# Tuning a nanobody against a DUF5666 domain-containing protein

The target was a DUF5666 domain-containing protein from Methylobacteriaceae.

Target sequence: MKPSILALALVLALPVAANAQGHSHKGPNGGELVDVAGGHAEFVDTPTEIALHLSDEDGKPVSAKGATGKATILSGGKTETVDLAPTGTKLAGALTKPLASGDKVVVSARTADGRKIQVRHVER

Starting nanobody, numbered sequentially along the chain: QVQLVESGGALVQPGGSLRLSCAASGFIFSSYTMRWYRQAPGKEREWVAGILRSSSSILYEDSVKGRFTISRDDARNTVYLQMNSLKPEDTAVYYCAKLGRIGKPRGELYWGQGTQVTVSS

Co-folded model of the target and the binder:
């Protein structure tokens, strides 16, 4: 029942509290820039991809080389995953289908130096 | 230059079947996610089905699930849409789409010319 446990954890997780650093801003890539361990992350989606942009505590983009990540999407009561690959200063992965309004996404990532990052998104 | 050429659209009766093909050239086909979209008269183009590179993820829009099957043949650079149990509501121009390379700022879709499917009682 591994998928069921994972889906339940996504619903019950409090990543907003862990990521809530007293402010969030529109990031340089048009997404929401949030505080995470060791810096910032910015979630961006387009019709074709999900991306998590990485930056340091000063907001400077940092290389995603050696990082790994996975996005879990809850859509219509069903879950799917998207593997995210490093490209430049972001982790990105192709969407098999575009995100629909109300879809919930949790990105779990690990930087090359072992920092764990979790970001939540609700598609408008 | 990316080229996508759809074929197989036809006039069919309700309950009939069609197989659409999309021949691709100008890129390394096996490295890219492919999708089918459709556009009925007066409506916006809507996503129908998607197939990730390596066929590791296949998804369908709810109204076609169980009736339509997307597949790909990387050796022939072709993506297919098998459409069974066709309904008048499936009448549309069907478009093959290639996703752009991941990590590009715009997240582009590349389109074929479309093929007309008409389901008429």
């Amino acid at each position: 029942m591994k998928p069921s446990i994972l889906a339940l954890a996504l619903v019950l997780a409090l990543p907003v509290a862990a990521n809530a650093q007293g402010h969030s801003h529109k990031g340089p890539n048009g997404g929401e820039l949030v505080d995470v361990a060791g810096g910032h992350a910015e979630f961006v989606d387009t019709p074709t991809e999900i991306a998590l942009h990485l930056s340091d505590e000063d907001g400077k983009p940092v290389s995603a080389k050696g990082a790994t990540g996975k996005a879990t999407i809850l859509s219509g009561g069903k879950t799917e995953t998207v593997d995210l690959a490093p490209t430049g200063t972001k982790l990105a992965g192709a969407l098999t289908k575009p995100l629909a309004s109300g879809d919930k996404v949790v990105v779990s990532a690990r930087t090359a130096d072992g920092r764990k990052i979790q970001v939540r998104h609700v598609e408008r | 230059q990316v080229q996508l050429v759809e074929s197989g659209g036809a006039l069919v009766q309700p309950g009939g079947s069609l197989r659409l093909s999309c021949a691709a050239s100008g890129f390394i086909f096996s490295s890219y996610t492919m999708r089918w979209y459709r556009q009925a008269p007066g409506k916006e183009r809507e996503w129908v089905a998607g197939i990730l590179r390596s066929s590791s993820s296949i998804l369908y829009e709810d109204s076609v699930k169980g009736r339509f099957t997307i597949s790909r043949d990387d050796a022939r650079n072709t993506v297919y849409l098998q459409m069974n149990s066709l309904k008048p509501e499936d009448t549309a121009v069907y478009y093959c789409a290639k996703l752009g390379r991941i990590g590009k700022p715009r997240g582009e879709l590349y389109w074929g010319q479309g093929t007309q499917v008409t389901v008429s009682s």

All structures and outcomes here were computed, and none was measured in an experiment.

## CDR3 near target Glu49 and Lys90

The first trial made Lys104Tyr in the binder's CDR3 loop, where the lysine only grazed target Glu49 and Lys90. The variant was predicted to bind about as tightly as the starting design, which remained the parent sequence. Tyrosine brushed the same residues, suggesting that neither side chain contributed much.

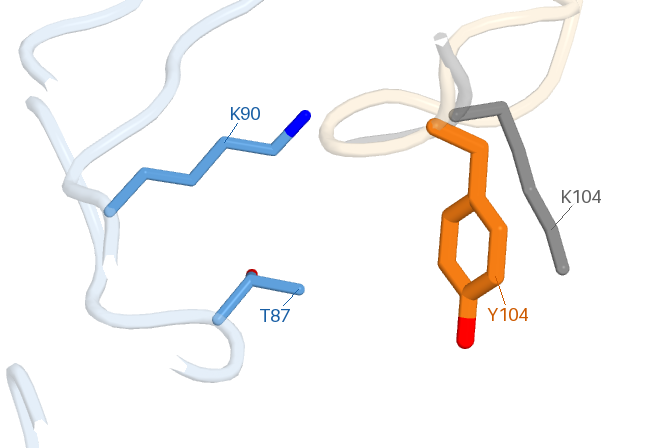
Lys104Tyr, with the old side chain in gray, the new one in orange, and target Thr87 and Lys90 in blue. Only one of the repeated predictions is pictured each time, with dashes for its possible hydrogen bonds; the description keeps to bonds found in a majority of the models.

The next trial, Lys104Asp/Arg106Thr, replaced that lysine along with a CDR3 arginine that lightly touched target Thr46. With both mutations applied, predicted binding strengthened greatly, and this variant became the parent sequence. Asp104 still only grazed target Glu49 and Lys90, while Thr106 had no lasting target contact. No new bond explained the gain. A less positive loop may have suited the area around target Lys90, but neither mutation could be credited alone.

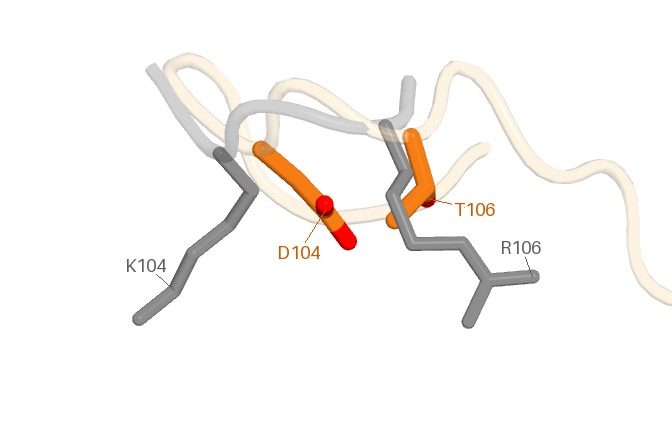
Lys104Asp/Arg106Thr, with no target residue near enough to be drawn.

Gly103Asp changed a CDR3 glycine whose backbone hydrogen-bonded to target Glu49 and Lys90. It appeared highly detrimental to modelled binding and was dropped. The binder could no longer be placed reliably on the target. Glycine allows close approach and unusual backbone angles, so aspartate may have distorted the loop or been repelled by target Glu49.

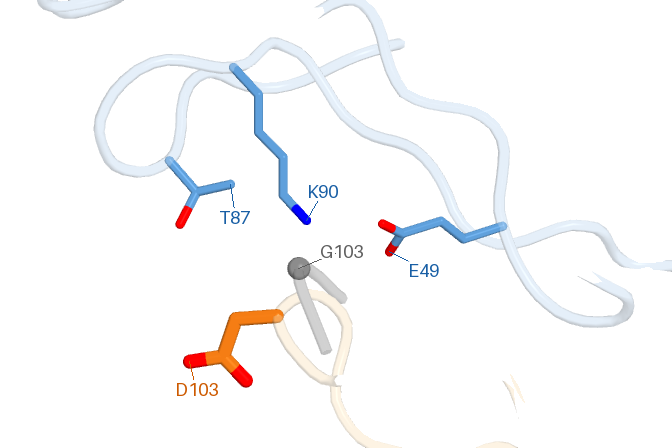
Gly103Asp beside target Glu49, Thr87 and Lys90.

## CDR1 and CDR2 around target Thr96

Arg35Glu/Ser57Thr altered two loops. In CDR1, Arg35 hydrogen-bonded to the backbone of target Pro47, Leu95 and Thr96 and lay against Lys97; in CDR2, Ser57 hydrogen-bonded to target Thr96. Given this pair, the binder was expected to bind far worse, so the parent sequence stayed. No dependable bound arrangement emerged. Glutamate cannot donate hydrogen bonds to backbone carbonyls as arginine does, a plausible cause, although its effect was not separated from that of Ser57Thr.

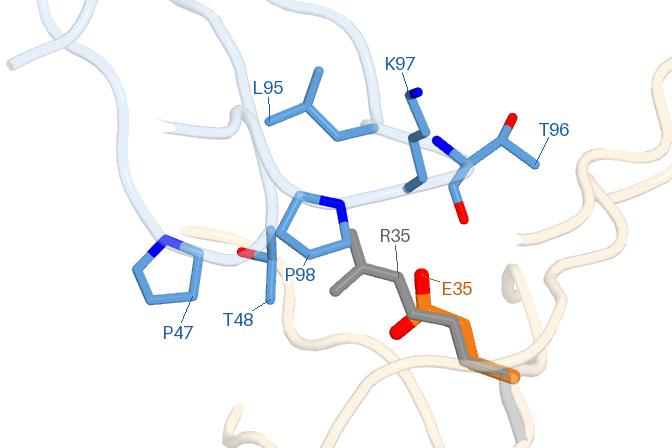
Arg35Glu laid onto the earlier design's pose, with target Pro47, Leu95, Thr96 and Lys97.

Leu52Ser shortened a CDR2 side chain that rested against target Ala94. Introducing it improved predicted binding, and it joined the parent sequence. Ser52 only skimmed target Thr96, and a salt bridge between binder Asp62 and target Lys78 disappeared, so the contacts did not explain the gain. Perhaps a compact polar residue was easier to accommodate here than a bulky hydrophobic one.

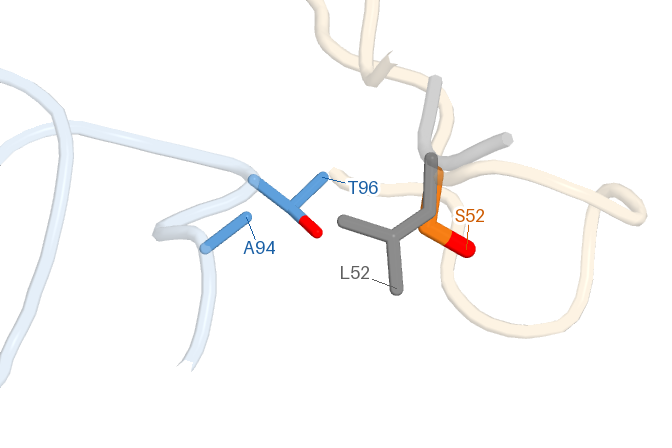
Leu52Ser beside target Ala94 and Thr96.

Gly50His put a ring on a CDR2 residue that had only faint contact with target Thr96. The mutation was a large loss for computed binding and was not kept. The complex became too uncertain to assign contacts. Histidine probably needed more room than was available: a glycine can matter for the space it leaves, even when it touches little.

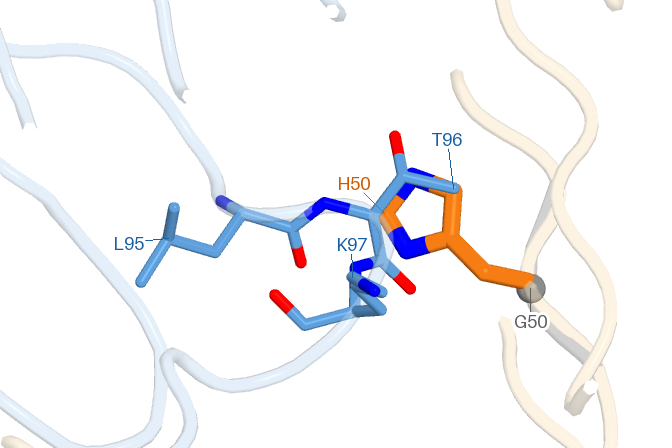
Gly50His laid onto the earlier design's pose, with target Leu95, Thr96 and Lys97.

## CDR3 near target Thr48

Glu108Lys reversed the charge of a CDR3 residue that brushed target Thr48. This binder was predicted to hold the target more tightly and became the parent sequence. Lys108 made similarly faint contact with target Thr48, leaving the gain unexplained by direct interactions. Longer-range electrostatics or a shift in the loop's preferred shape might have contributed.

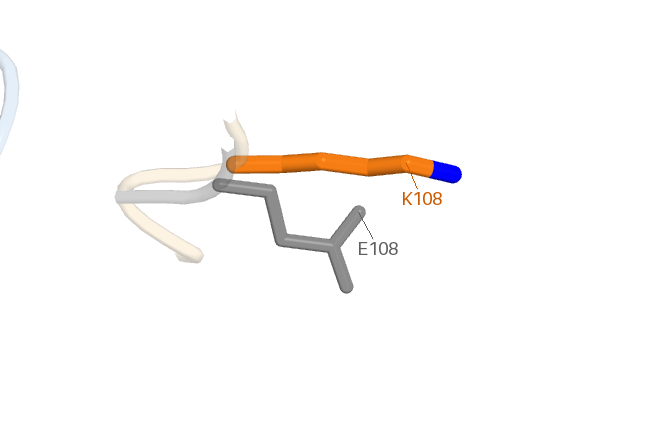
Glu108Lys, with no target residue close enough to appear.

Next door, Leu109Thr replaced a leucine that packed against target Thr48. When it was applied, modelled binding weakened sharply, so leucine stayed. No reliable placement of the binder was found. Threonine is shorter and more polar, and it likely could not cover the methyl-bearing surface of target Thr48 as leucine had.

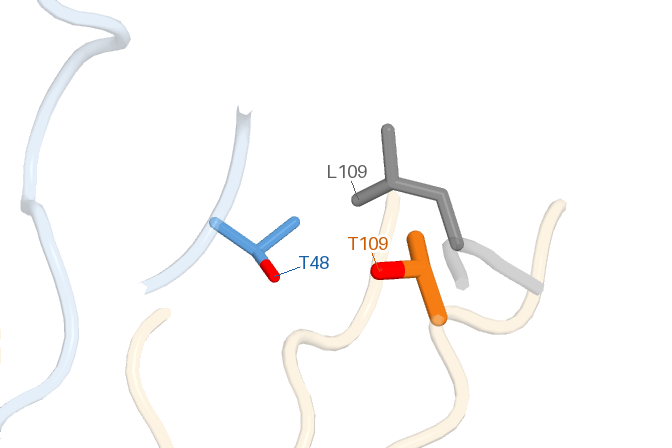
Leu109Thr beside target Thr48.

Ile51Val/Gly107Lys changed a CDR2 isoleucine that grazed target Thr96 and a CDR3 glycine that skimmed target Thr46, Pro47 and Thr48. The pair appeared detrimental to predicted binding and was set aside. Val51 kept its faint contact, Lys107 had no consistent target partner, and the backbone of binder Gly103 lost its hydrogen bond to target Lys90. Replacing the flexible glycine may have reshaped CDR3, though the valine could also have played a part.

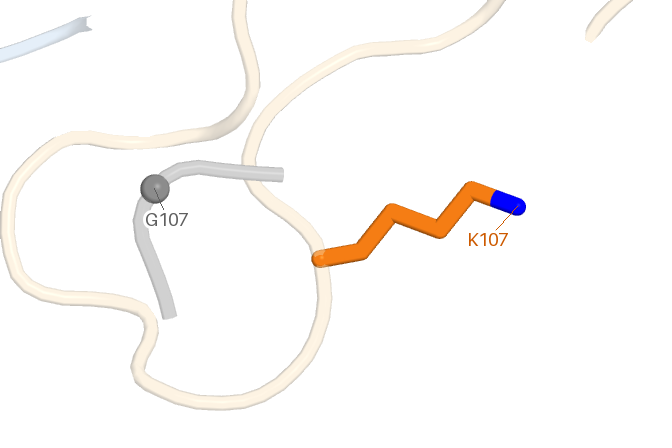
Gly107Lys, with the old binder laid onto the new pose and no target residue near enough to be drawn.

Leu99Pro changed another CDR3 leucine that leaned on target Thr48. With proline there, the binder was expected to bind far worse, and the mutation was dropped. Pro99 still met target Thr48, but binder Ser57 lost both its hydrogen bond and its packing with target Thr96. Proline restricts the backbone and lacks an amide hydrogen, so it may have shifted how the binder sat against the target.

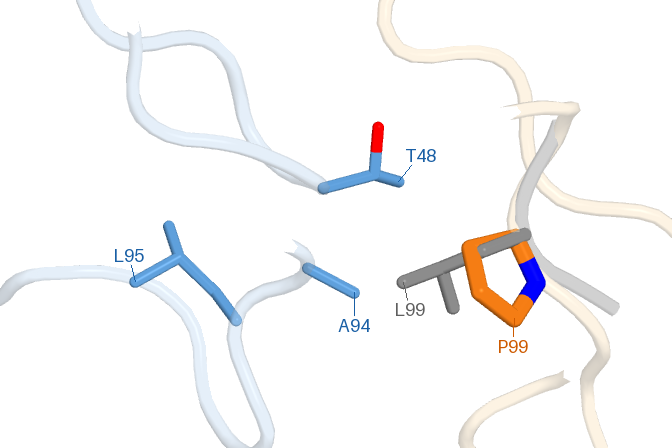
Leu99Pro beside target Thr48, Ala94 and Leu95.

## CDR2 near target Glu80 and Lys97

Leu59Lys/Leu99Asn replaced two binder leucines: Leu59 in CDR2 lay against target Glu80, Thr96 and Lys97, and Leu99 against target Thr48. Introducing both brought a steep decline in computed binding, and neither was kept. The variant had no trustworthy bound structure. Losing hydrophobic packing was a plausible cause, but this trial alone could not apportion the effect.

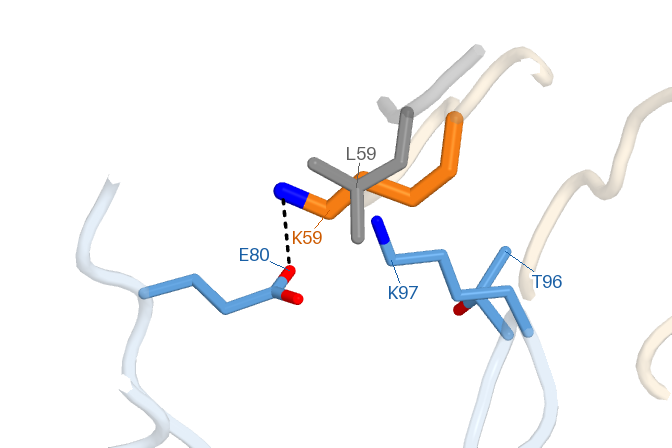
Leu59Lys from the paired mutation, beside target Glu80, Thr96 and Lys97.

The following trial made Leu59Lys alone, at the same contact with target Glu80, Thr96 and Lys97. It was a loss for predicted binding, and the parent sequence was retained. Lys59 packed against the same residues and even formed a salt bridge with target Glu80. The cost of partly burying a charge near target Lys97 may have outweighed that bridge. The pair's larger decline suggested that Leu99Asn had added harm of its own.

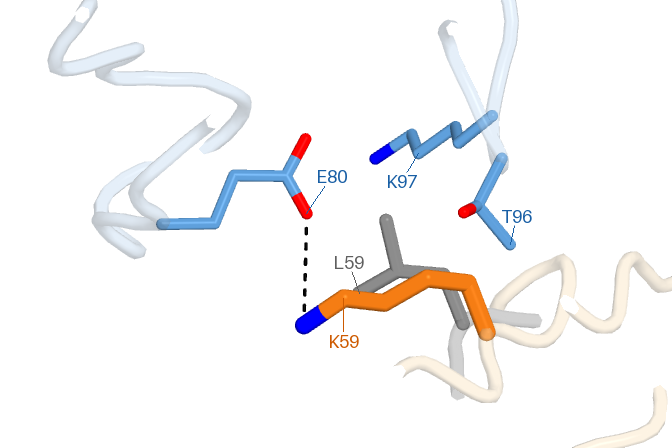
Leu59Lys alone, beside target Glu80, Thr96 and Lys97.

## Along the target's Pro47 and Thr96 loops

Arg35Met/Gly107Leu replaced the arginine that bonded to the backbone of target Pro47, Leu95 and Thr96, along with the glycine that skimmed target Thr46 to Thr48. The variant was predicted to bind much more loosely and was discarded. Its position on the target was uncertain. Methionine offers a long chain without arginine's hydrogen-bond donors, and leucine may have constrained CDR3; either could have mattered.

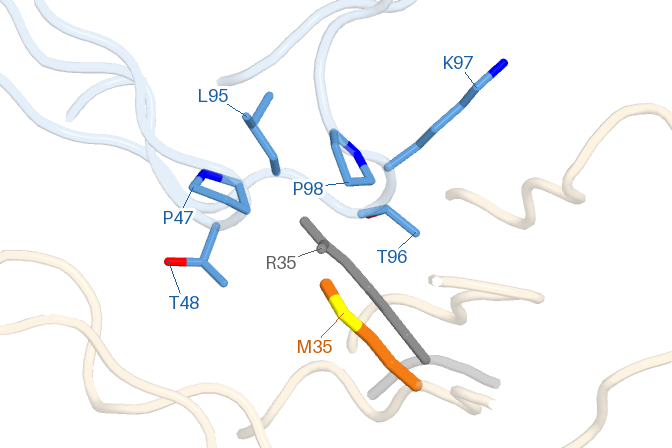
Arg35Met among target Pro47, Thr48 and Leu95 to Pro98.

Arg35Phe changed only the arginine, with its bonds to the target backbone and its packing against target Lys97. When it was applied, expected binding weakened greatly, so arginine stayed. No convincing complex was obtained. This single mutation suggested that hydrophobic bulk could not substitute for a flexible side chain donating hydrogen bonds to both target loops.

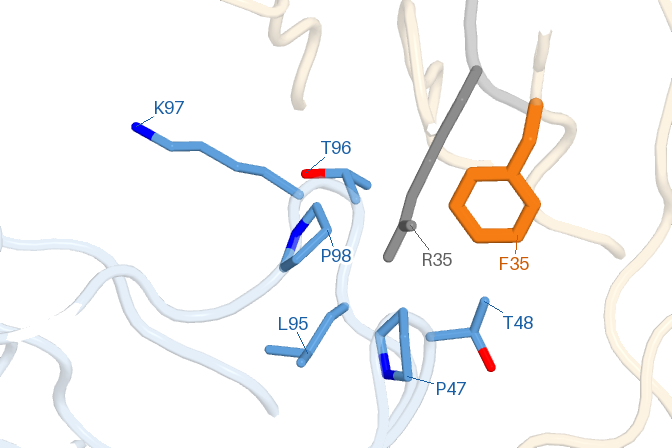
Arg35Phe among target Pro47, Thr48 and Leu95 to Pro98.

Ser52Asn enlarged the CDR2 serine that lightly touched target Thr96. It appeared inconsequential for modelled binding, and the parent sequence kept serine. Asn52 likewise only brushed target Thr96. The similar outcomes fitted the idea that this position preferred a modest polar residue to leucine without needing a specific bond.

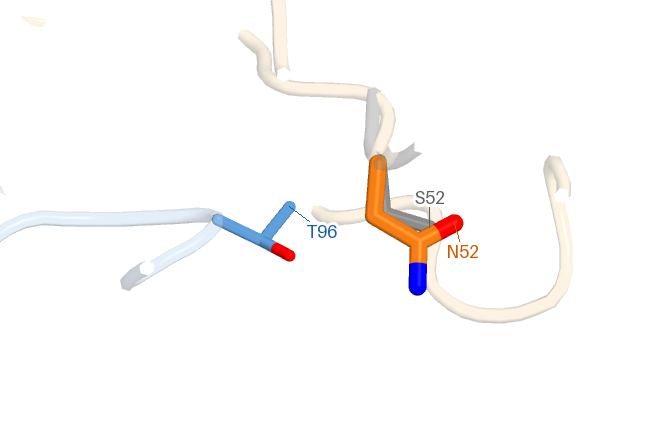
Ser52Asn beside target Thr96.

Leu99Phe put an aromatic ring in place of the leucine resting on target Thr48. Given this mutation, the binder was predicted to bind far worse, and it was not carried forward. Its contacts could not be established with confidence. Together with the proline and asparagine variants, this suggested that the site needed leucine's size and shape as well as its hydrophobicity.

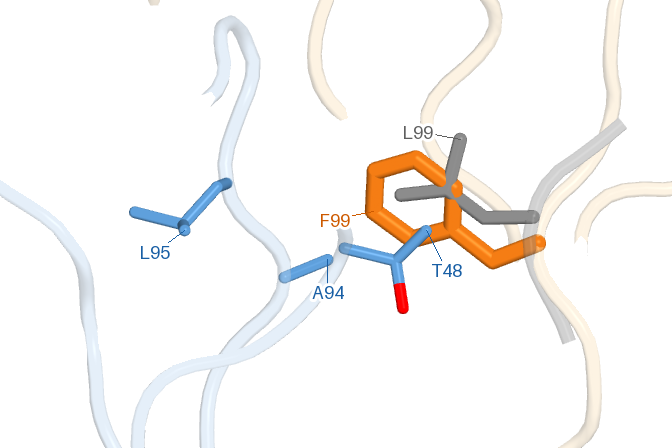
Leu99Phe beside target Thr48, Ala94 and Leu95.

Arg35Met/Gly107Lys again exchanged the arginine bonded to target Pro47, Leu95 and Thr96 and the glycine grazing target Thr46 to Thr48. Introducing the pair produced a large decline in predicted binding, leaving the parent sequence in place. No reliable binding mode emerged. Neither mutation was isolated, but every variant lacking Arg35 had fared far worse, consistent with a need for its hydrogen bonds.

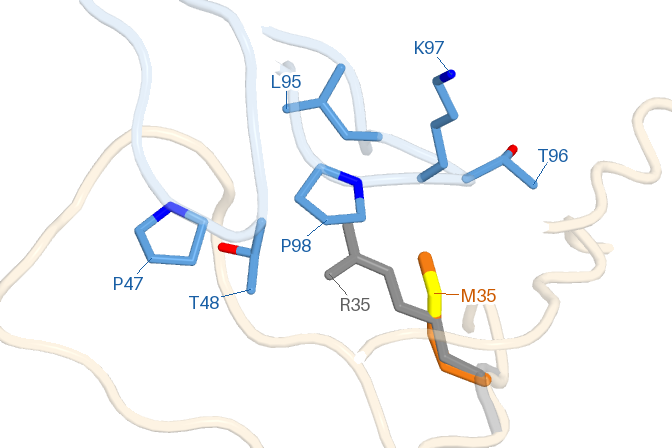
Arg35Met laid onto the earlier design's pose, with target Pro47, Thr48 and Leu95 to Pro98.

## The whole interface

The best design carried Leu52Ser/Lys104Asp/Arg106Thr/Glu108Lys. It was predicted to bind far better than the starting nanobody, with a confidently modelled interface.

Final sequence: QVQLVESGGALVQPGGSLRLSCAASGFIFSSYTMRWYRQAPGKEREWVAGISRSSSSILYEDSVKGRFTISRDDARNTVYLQMNSLKPEDTAVYYCAKLGRIGDPTGKLYWGQGTQVTVSS

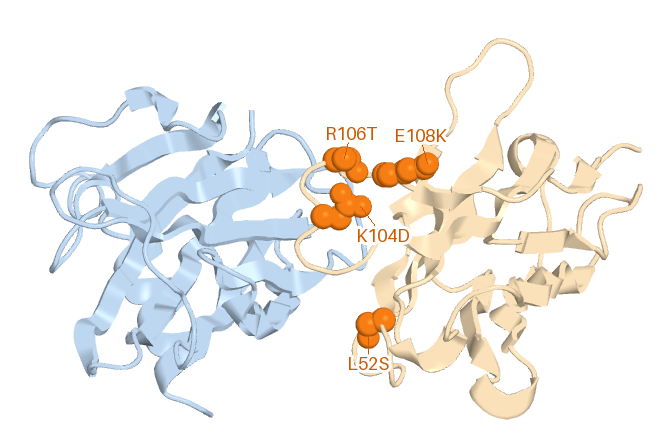
The final complex, with the target in pale blue, the binder in pale orange, and side chains that differ from the start as orange spheres.

Against this target, the predictions favored arginine at binder position 35, hydrogen-bonding to the backbone of target Pro47, Leu95 and Thr96. They favored leucines at 99 and 109 against target Thr48, and leucine at 59 against target Glu80, Thr96 and Lys97. Glycine was preferred at 103, whose backbone bonded to target Glu49 and Lys90, and at 50, where space seemed limited.

Binder Trp47 and Ser57 also hydrogen-bonded to target Thr96, with the tryptophan lying against target Lys97 and Pro98, while binder Ile102 rested on target Ala92. None of these was mutated alone, so only the modelled contacts supported keeping them. Binder Lys65 sat near the like-charged target Lys78, a possible repulsion that went untested.

The predicted gains came around these central contacts, from a small polar residue at binder position 52, Asp104 together with Thr106, and lysine at 108. The predictions argued against replacing Arg35, adding bulk at Gly50 or Gly103, or trading away the packing leucines, even for a new salt bridge. More tentatively, since it was only changed alongside other residues, they also favored keeping Gly107.